# Mutations at the interface of a nanobody and bacterial acetyl-coenzyme A synthetase

Target sequence, from bacterial acetyl-coenzyme A synthetase: MPVEEIGEAAAVPVMDEIRGRAVEMYVSLRPGLAPSKEIEEKVTKAIETKIGKIARPKNVWIVADMPKTRSGKIMRRVIAGISNFADVGDTTTLSNPEIVEDIRHHVQSEKLARGEVPRELSPQETEEIKAFGHAE

Starting binder, a nanobody (VHH): ELQLVESGGGLVQAGGSLTVSCAASGRTSSIIAMGWSRQAPGKERELVAGISIYGSTWYADTVKGRFTISRDNAKNTLYLQMNSLKPEDTAMYYCAALGRENPYKSKLYWGQGTQVTVSG

Modelled complex:
Amino acid sequence: MPVEEIGEAAAVPVMDEIRGRAVEMYVSLRPGLAPSKEIEEKVTKAIETKIGKIARPKNVWIVADMPKTRSGKIMRRVIAGISNFADVGDTTTLSNPEIVEDIRHHVQSEKLARGEVPRELSPQETEEIKAFGHAE
Amino acid sequence: ELQLVESGGGLVQAGGSLTVSCAASGRTSSIIAMGWSRQAPGKERELVAGISIYGSTWYADTVKGRFTISRDNAKNTLYLQMNSLKPEDTAMYYCAALGRENPYKSKLYWGQGTQVTVSG
């Protein structure tokens, strides 16, 4: 990510009523920085500049830390589940399982406040979200 | 189990005001966010206002500036103040809560609804 404030970043799919599929970005900040709308806008702008406006994320979420395996790999399945109001699966393999509820509360409460509500995903959509973290 | 009960609906003249309330009981600590939806006869349910556990609010364009959502955390009660009511606001108003179903999944819970009818 060409945004100096960002430590880590991950993109996850979200099932969108209008486009069928959209992307949400999760970012963590470098130590000592606070979240802000300005940083969210920088992330969105960087994606638009590098990839194009069609790649604009539906949302940008600044989180304290990413859910990670013990080897430090970001578990995108967990944040994809959060973004889609879906089952996140077993979290006992994470090095930092406590972060999951922090992210869920932040993201899902803000989604409701923005008018984004859970809907029942089709079996196909559900499998797509689950397979996101398990595919090669 | 999280339960939601609306009250305060009724008949009101166009241009008037009404407050509807939603009492939450049961697993209220599982609540992530709450909101109000409405459904007019023959139409789909639409979300008109939402509020996060941190107090951030959202409103549909059709009600922005006229409706105010608020929450009393001590009473576990959600409010919708409706001003400058129009006949088009006539609907069954439903309380919604986004709450944890289990440690891994959240679910949207609904009340039974309260009828608001705007005449004139």

The site comprised a helical stretch of the target, from E101 to A113, and loops containing F85, V88, G115 and P118. The binder's CDR1 and CDR2 lay mainly along the helix, while CDR3 reached both helix and loops. Residues are numbered sequentially along each chain, not by an antibody scheme.

All structures and binding effects described here were predicted by computation, and none was measured in a laboratory. Each variant was made from the best design so far, called the parent, and compared with it.

## CDR1 and CDR2 along the helix

The first variant combined A to L at position 33 with S to R at position 52. Both original residues rested against target S109, and A33 also touched target L112. The variant came out behind in the prediction and could not be placed reliably on the target. Crowding near the helix was a possible cause, although this pair alone did not show which mutation was responsible.

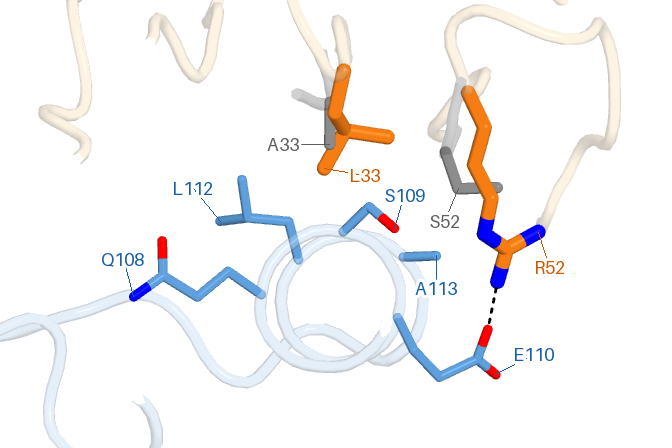
A to L at position 33 and S to R at position 52 near target S109 and L112, with old side chains in gray, new ones in orange and target residues in blue. Here and below, any dashes link polar atoms that lie close in one sampled model; the text goes by what most predictions agree on, which may be fewer bonds.

S to R at position 52 was also tested alone, replacing the serine beside target S109. It underperformed in silico, again without a dependable binding geometry, and the starting design remained the parent. Arginine was thus sufficient for a loss, probably because it was too long for the space.

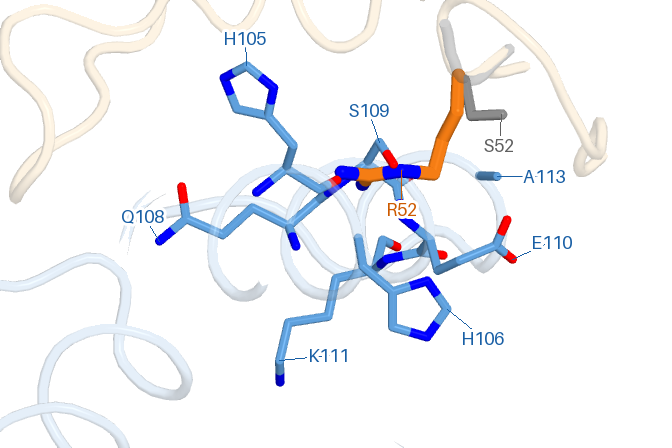
S to R at position 52, overlaid on the parent's pose near target S109 and E110.

Next came S to N at position 56 with W to G at position 58. The serine had hydrogen-bonded to target E110, while the tryptophan had lain across target A113, R114 and G115 and bonded to the R114 backbone. The modelled interaction became much stronger, and both mutations were carried forward. Binder N56 kept the bond to target E110 and added packing against it, whereas G58 only grazed target A113. Elsewhere, binder S52 gained a hydrogen bond to target E110, and binder Y54 met target H106. Removing the bulky ring may have let CDR2 settle against the helix, but neither mutation was tested separately.

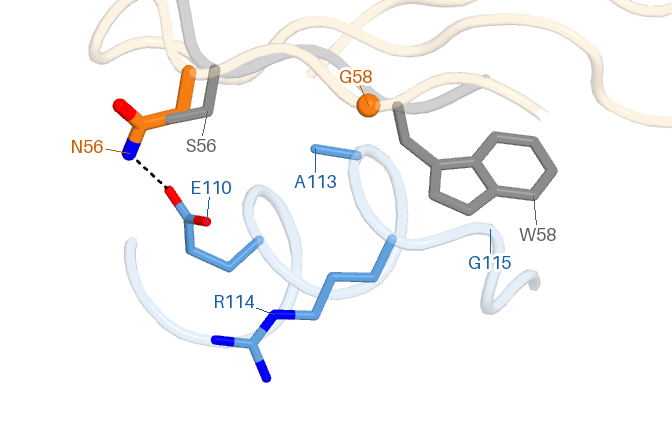
S to N at position 56 and W to G at position 58, with target E110, A113, R114 and G115.

N to K at position 56 replaced the amide that now lay against target E110 and bonded to it. The predicted effect was negative. Lysine formed a salt bridge with that glutamate, and binder Y54 reached target H105. However, binder S52 lost its contact with target S109 and its bond to E110, and binder I32 lost target Q108. The new charge pair apparently did not repay the disturbance to its neighbors.

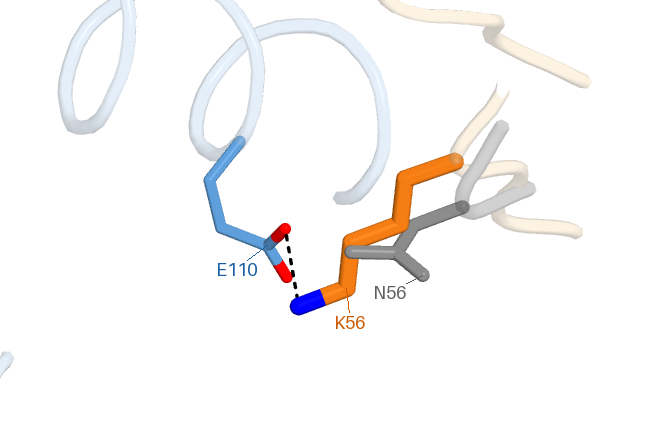
N to K at position 56 beside target E110.

## CDR3 at the loop after the helix

Binder L108 sat against target V117 and P118. With L to N at position 108, the variant came out far behind in the prediction, and its placement was uncertain. Asparagine is close to leucine in size but polar, which probably made it a poor partner for these nonpolar side chains.

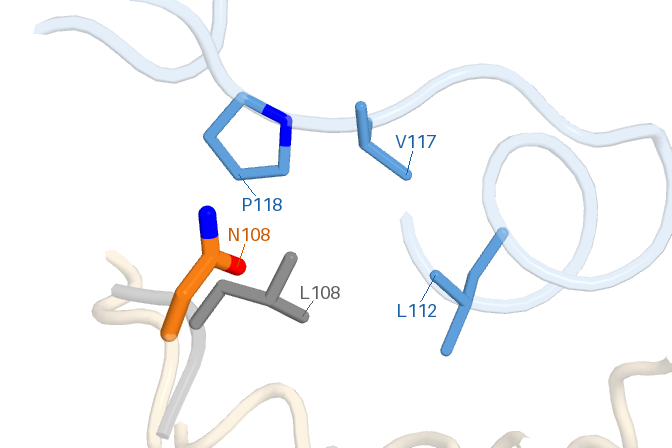
L to N at position 108, superimposed on the parent's pose with target L112, V117 and P118.

## The helix face around target S109 and L112

A to G at position 33 was paired with Y to H at position 54. The alanine had contacted target S109 and L112, and the tyrosine target H106. This variant outperformed the parent in silico and replaced it. Binder G33 made only marginal contact, while H54 hydrogen-bonded to target H106 and leaned on E110. Either the polar contact or the room freed by the lost methyl group could have contributed.

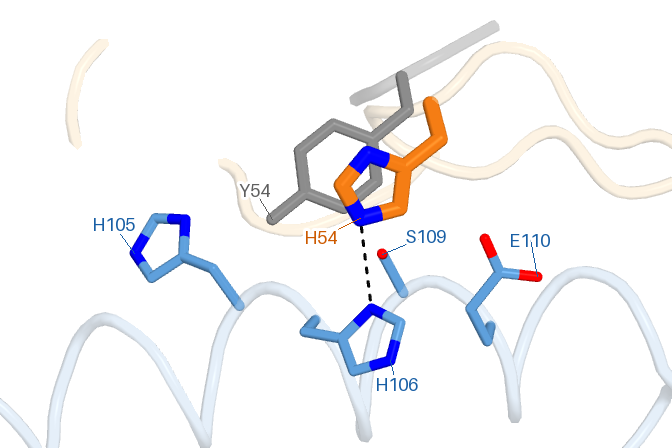
Y to H at position 54, with target H105, H106, S109 and E110.

The next variant carried I to L at position 32 and S to F at position 52. The isoleucine had touched target R104, H105, Q108 and S109, and the serine had fitted against target S109 and E110, bonding to the latter. The predicted effect was strongly negative, and no reliable complex emerged. Phenylalanine cannot supply serine's side-chain hydrogen bond and may have crowded the helix, though the leucine could also have played a part.

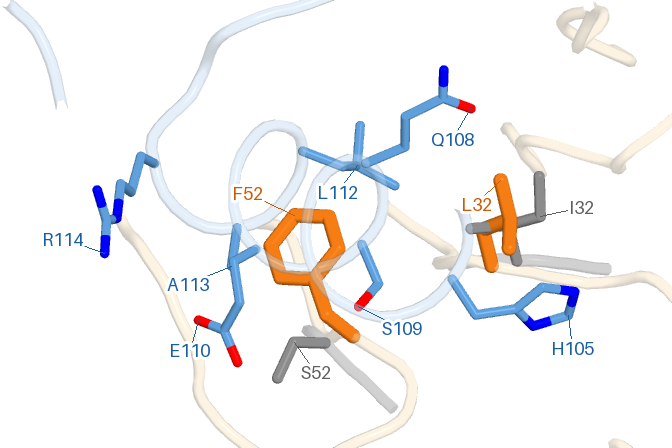
I to L at position 32 and S to F at position 52, overlaid on the parent's pose near target H105, Q108, S109 and E110.

M to F at position 34 accompanied G to I at position 58. The methionine had only brushed target L112, while the glycine by now shared a backbone-to-backbone hydrogen bond with target A113. The modelled interaction grew much weaker, leaving the new contacts unresolved. A branched side chain might have blocked the close approach of the backbones, or phenylalanine might have disturbed the nanobody's own packing.

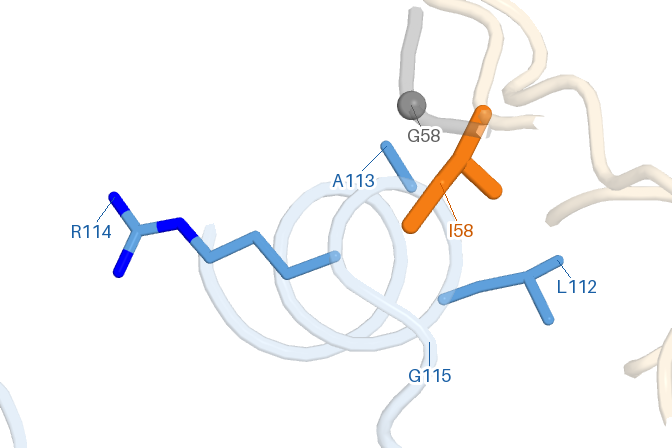
G to I at position 58, with target L112, A113, R114 and G115.

## CDR3 around target E101 and Q108

L to T at position 98 and R to K at position 100 were introduced together. The leucine had nestled among target F85, Q108 and P118, and the arginine had formed a salt bridge with target E101. The variant underperformed by a wide margin in silico and had no well-defined position on the target. Since lysine preserves the charge, lost hydrophobic packing at position 98 was a plausible but unproven explanation.

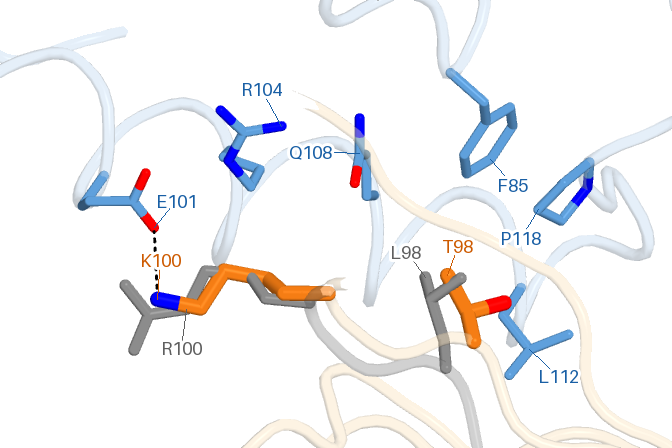
L to T at position 98 and R to K at position 100, near target F85, E101, Q108 and P118.

S to T at position 106 added a methyl group to a residue hydrogen-bonded to target Q108. The prediction was essentially unchanged, and the parent kept its serine. Threonine made the same bond, suggesting that either hydroxyl side chain served here.

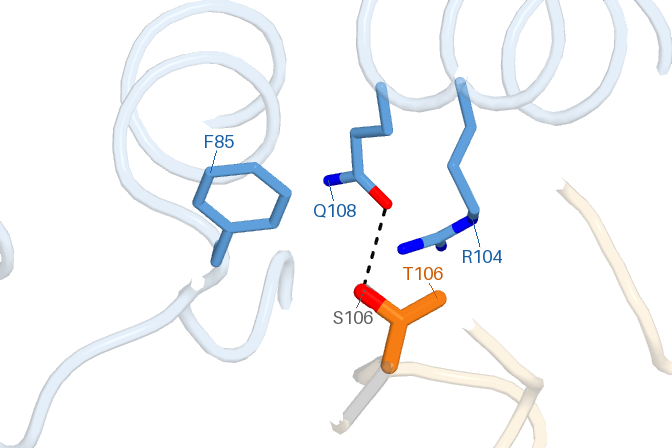
S to T at position 106, with target F85, R104 and Q108.

## Contacts with target E110 and P118

S to N at position 52 altered the serine that touched target S109 and E110 and bonded to the glutamate. This variant fell far behind in the prediction. Asparagine still bonded to target E110 but no longer packed against it, and binder N56 lost both its bond and its packing there. Even a modestly larger side chain seemed to prevent the two binder residues from sharing the glutamate.

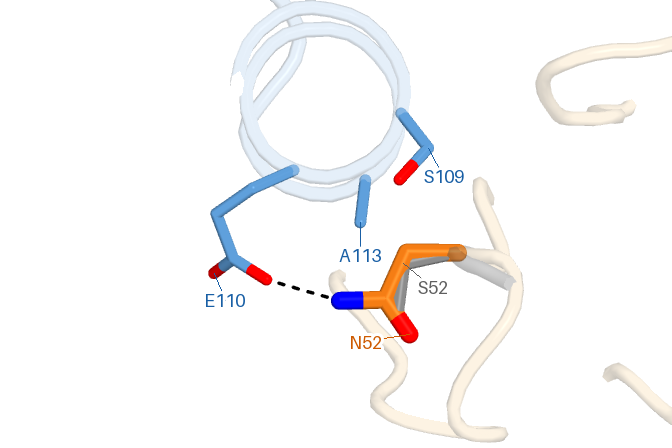
S to N at position 52, with target S109, E110 and A113.

G to W at position 50 was combined with N to Y at position 56. The glycine had scarcely reached target L112 and A113, while the asparagine had bonded to target E110. A large negative effect was predicted, with no trustworthy arrangement of the two proteins. The aromatic rings may have needed more room than CDR2 had against the helix.

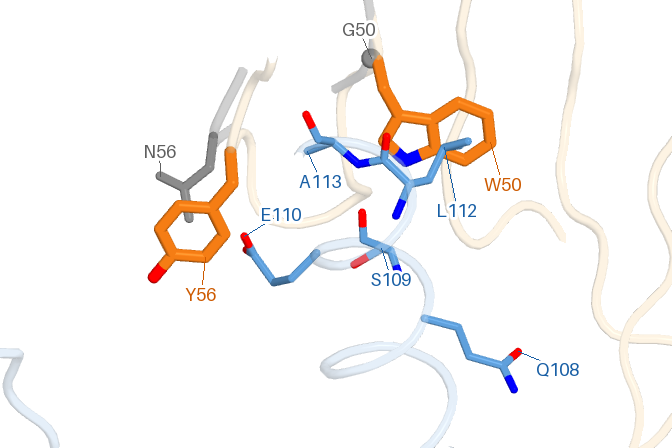
G to W at position 50 and N to Y at position 56, superimposed on the parent's pose near target E110, L112 and A113.

Another pair, N to R at position 56 and L to F at position 98, changed a partner of target E110 and the leucine among target F85, Q108 and P118. The modelled interaction weakened sharply, and contacts could not be assigned with confidence. Arginine may have disturbed CDR2 as lysine had, or the rigid ring may have fitted poorly in leucine's place.

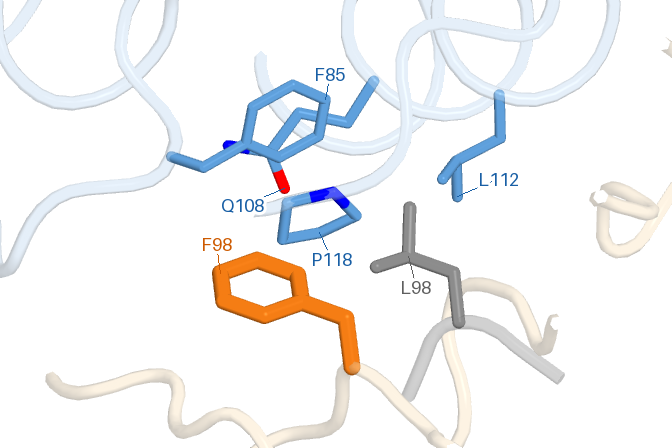
L to F at position 98, with target F85, Q108, L112 and P118.

L to W at position 108 enlarged the side chain resting on target V117 and P118. It greatly underperformed in silico and yielded no convincing bound structure. Together with the asparagine result, this suggested that the position depended on leucine's size and shape as well as its nonpolar character.

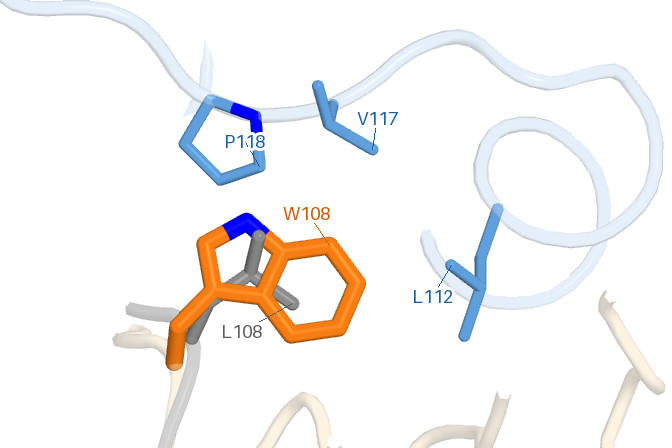
L to W at position 108, with target L112, V117 and P118.

S to T at position 52 was then made alongside S to T at position 106. These serines had bonded to target E110 and Q108, respectively. The variant came out far behind in the prediction, so the parent was retained. Binder T106 kept its bond and packed against target R104 and Q108, but T52 touched the helix without bonding to target E110. Binder I32, I53 and N56 also lost packing on target Q108, S109 and E110, respectively. Because T106 alone had been neutral, the extra methyl group at position 52 was the likely cause.

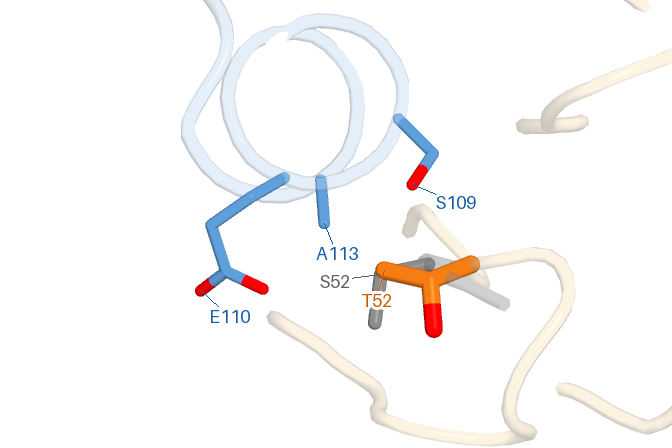
S to T at position 52, with target S109, E110 and A113.

## The start of the helix and the neighboring loop

R to D at position 100 reversed the charge of the residue that lay against target E101 and formed a salt bridge with it. The predicted effect was positive, and the variant became the parent. Although close to the like charge of target E101, binder D100 formed a salt bridge with target R104 and both bonded to and packed against H105. Binder L98 gained contact with target L112, and binder Y104 with target T91. Binder I32 exchanged its packing on target R104, Q108 and S109 for a backbone hydrogen bond to S109. This patch offered both charges, and the new partners and accompanying adjustments apparently outweighed the repulsion.

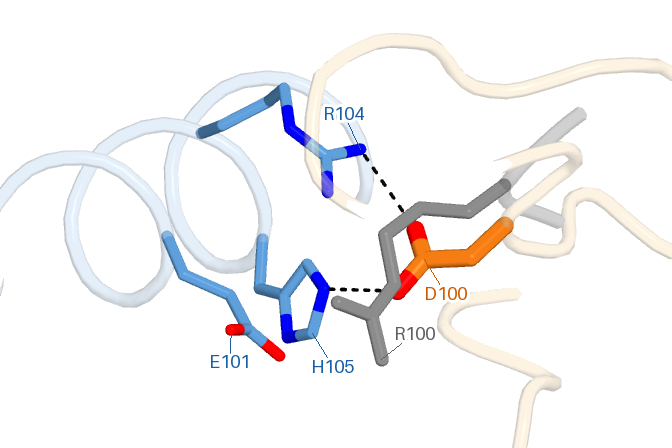
R to D at position 100, with target E101, R104 and H105.

H to Y at position 54 was tested with Y to K at position 104. The histidine had bonded to target H106, while the tyrosine had touched target V88 and T91 and shared a backbone hydrogen bond with V88. The variant came out about level in the prediction and was not carried forward. Binder Y54 also bonded to target H106 and packed against it and E110. Binder K104 preserved the contacts with target V88 and traded T91 for packing and a hydrogen bond at G89. Both replacements may have been tolerated because the main bonds survived, although opposing effects could have cancelled.

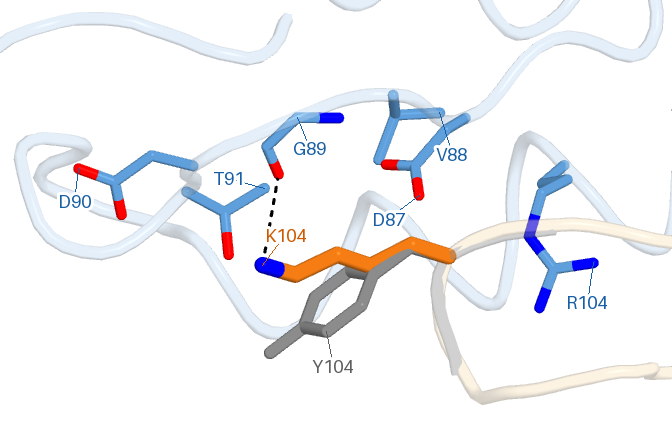
Y to K at position 104, near target V88, G89 and T91.

## The whole interface

The best design overall carried A to G at position 33, Y to H at position 54, S to N at position 56, W to G at position 58 and R to D at position 100. It far outperformed the starting nanobody in silico, and its interface was predicted with confidence.

Final binder sequence: ELQLVESGGGLVQAGGSLTVSCAASGRTSSIIGMGWSRQAPGKERELVAGISIHGNTGYADTVKGRFTISRDNAKNTLYLQMNSLKPEDTAMYYCAALGDENPYKSKLYWGQGTQVTVSG

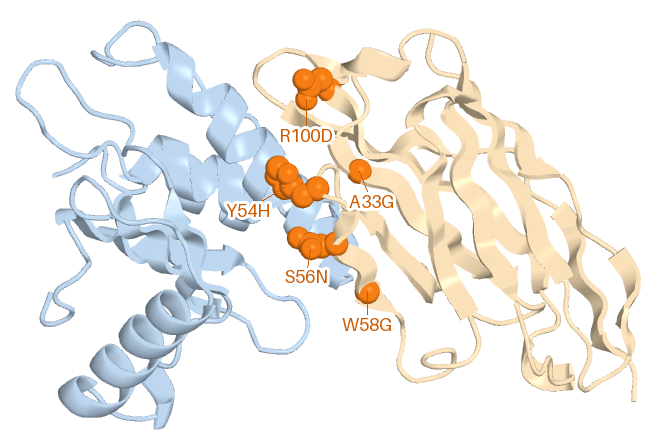
The final complex, with the target in pale blue, the binder in pale orange and side chains that differ from the start as orange spheres.

Along the helix, the predictions favored a compact, polar CDR2, with binder S52 and N56 sharing target E110. Every variant that replaced S52 fell behind, even with threonine or asparagine. Glycines at binder positions 33 and 58 belonged to favorable pairs of mutations, and either histidine or tyrosine at position 54 could bond to target H106.

In CDR3, the predictions favored leucines at positions 98 and 108 against the nonpolar surface around target P118, and aspartate over arginine at position 100, facing target R104 and H105. Serine or threonine at binder position 106 suited target Q108, while binder position 104 held target V88 through the backbone with either side chain tried. The changes to avoid, by these predictions, were added bulk where CDR2 met the helix, polar or aromatic replacements for the two leucines, and a salt bridge gained at the expense of the contacts around target E110.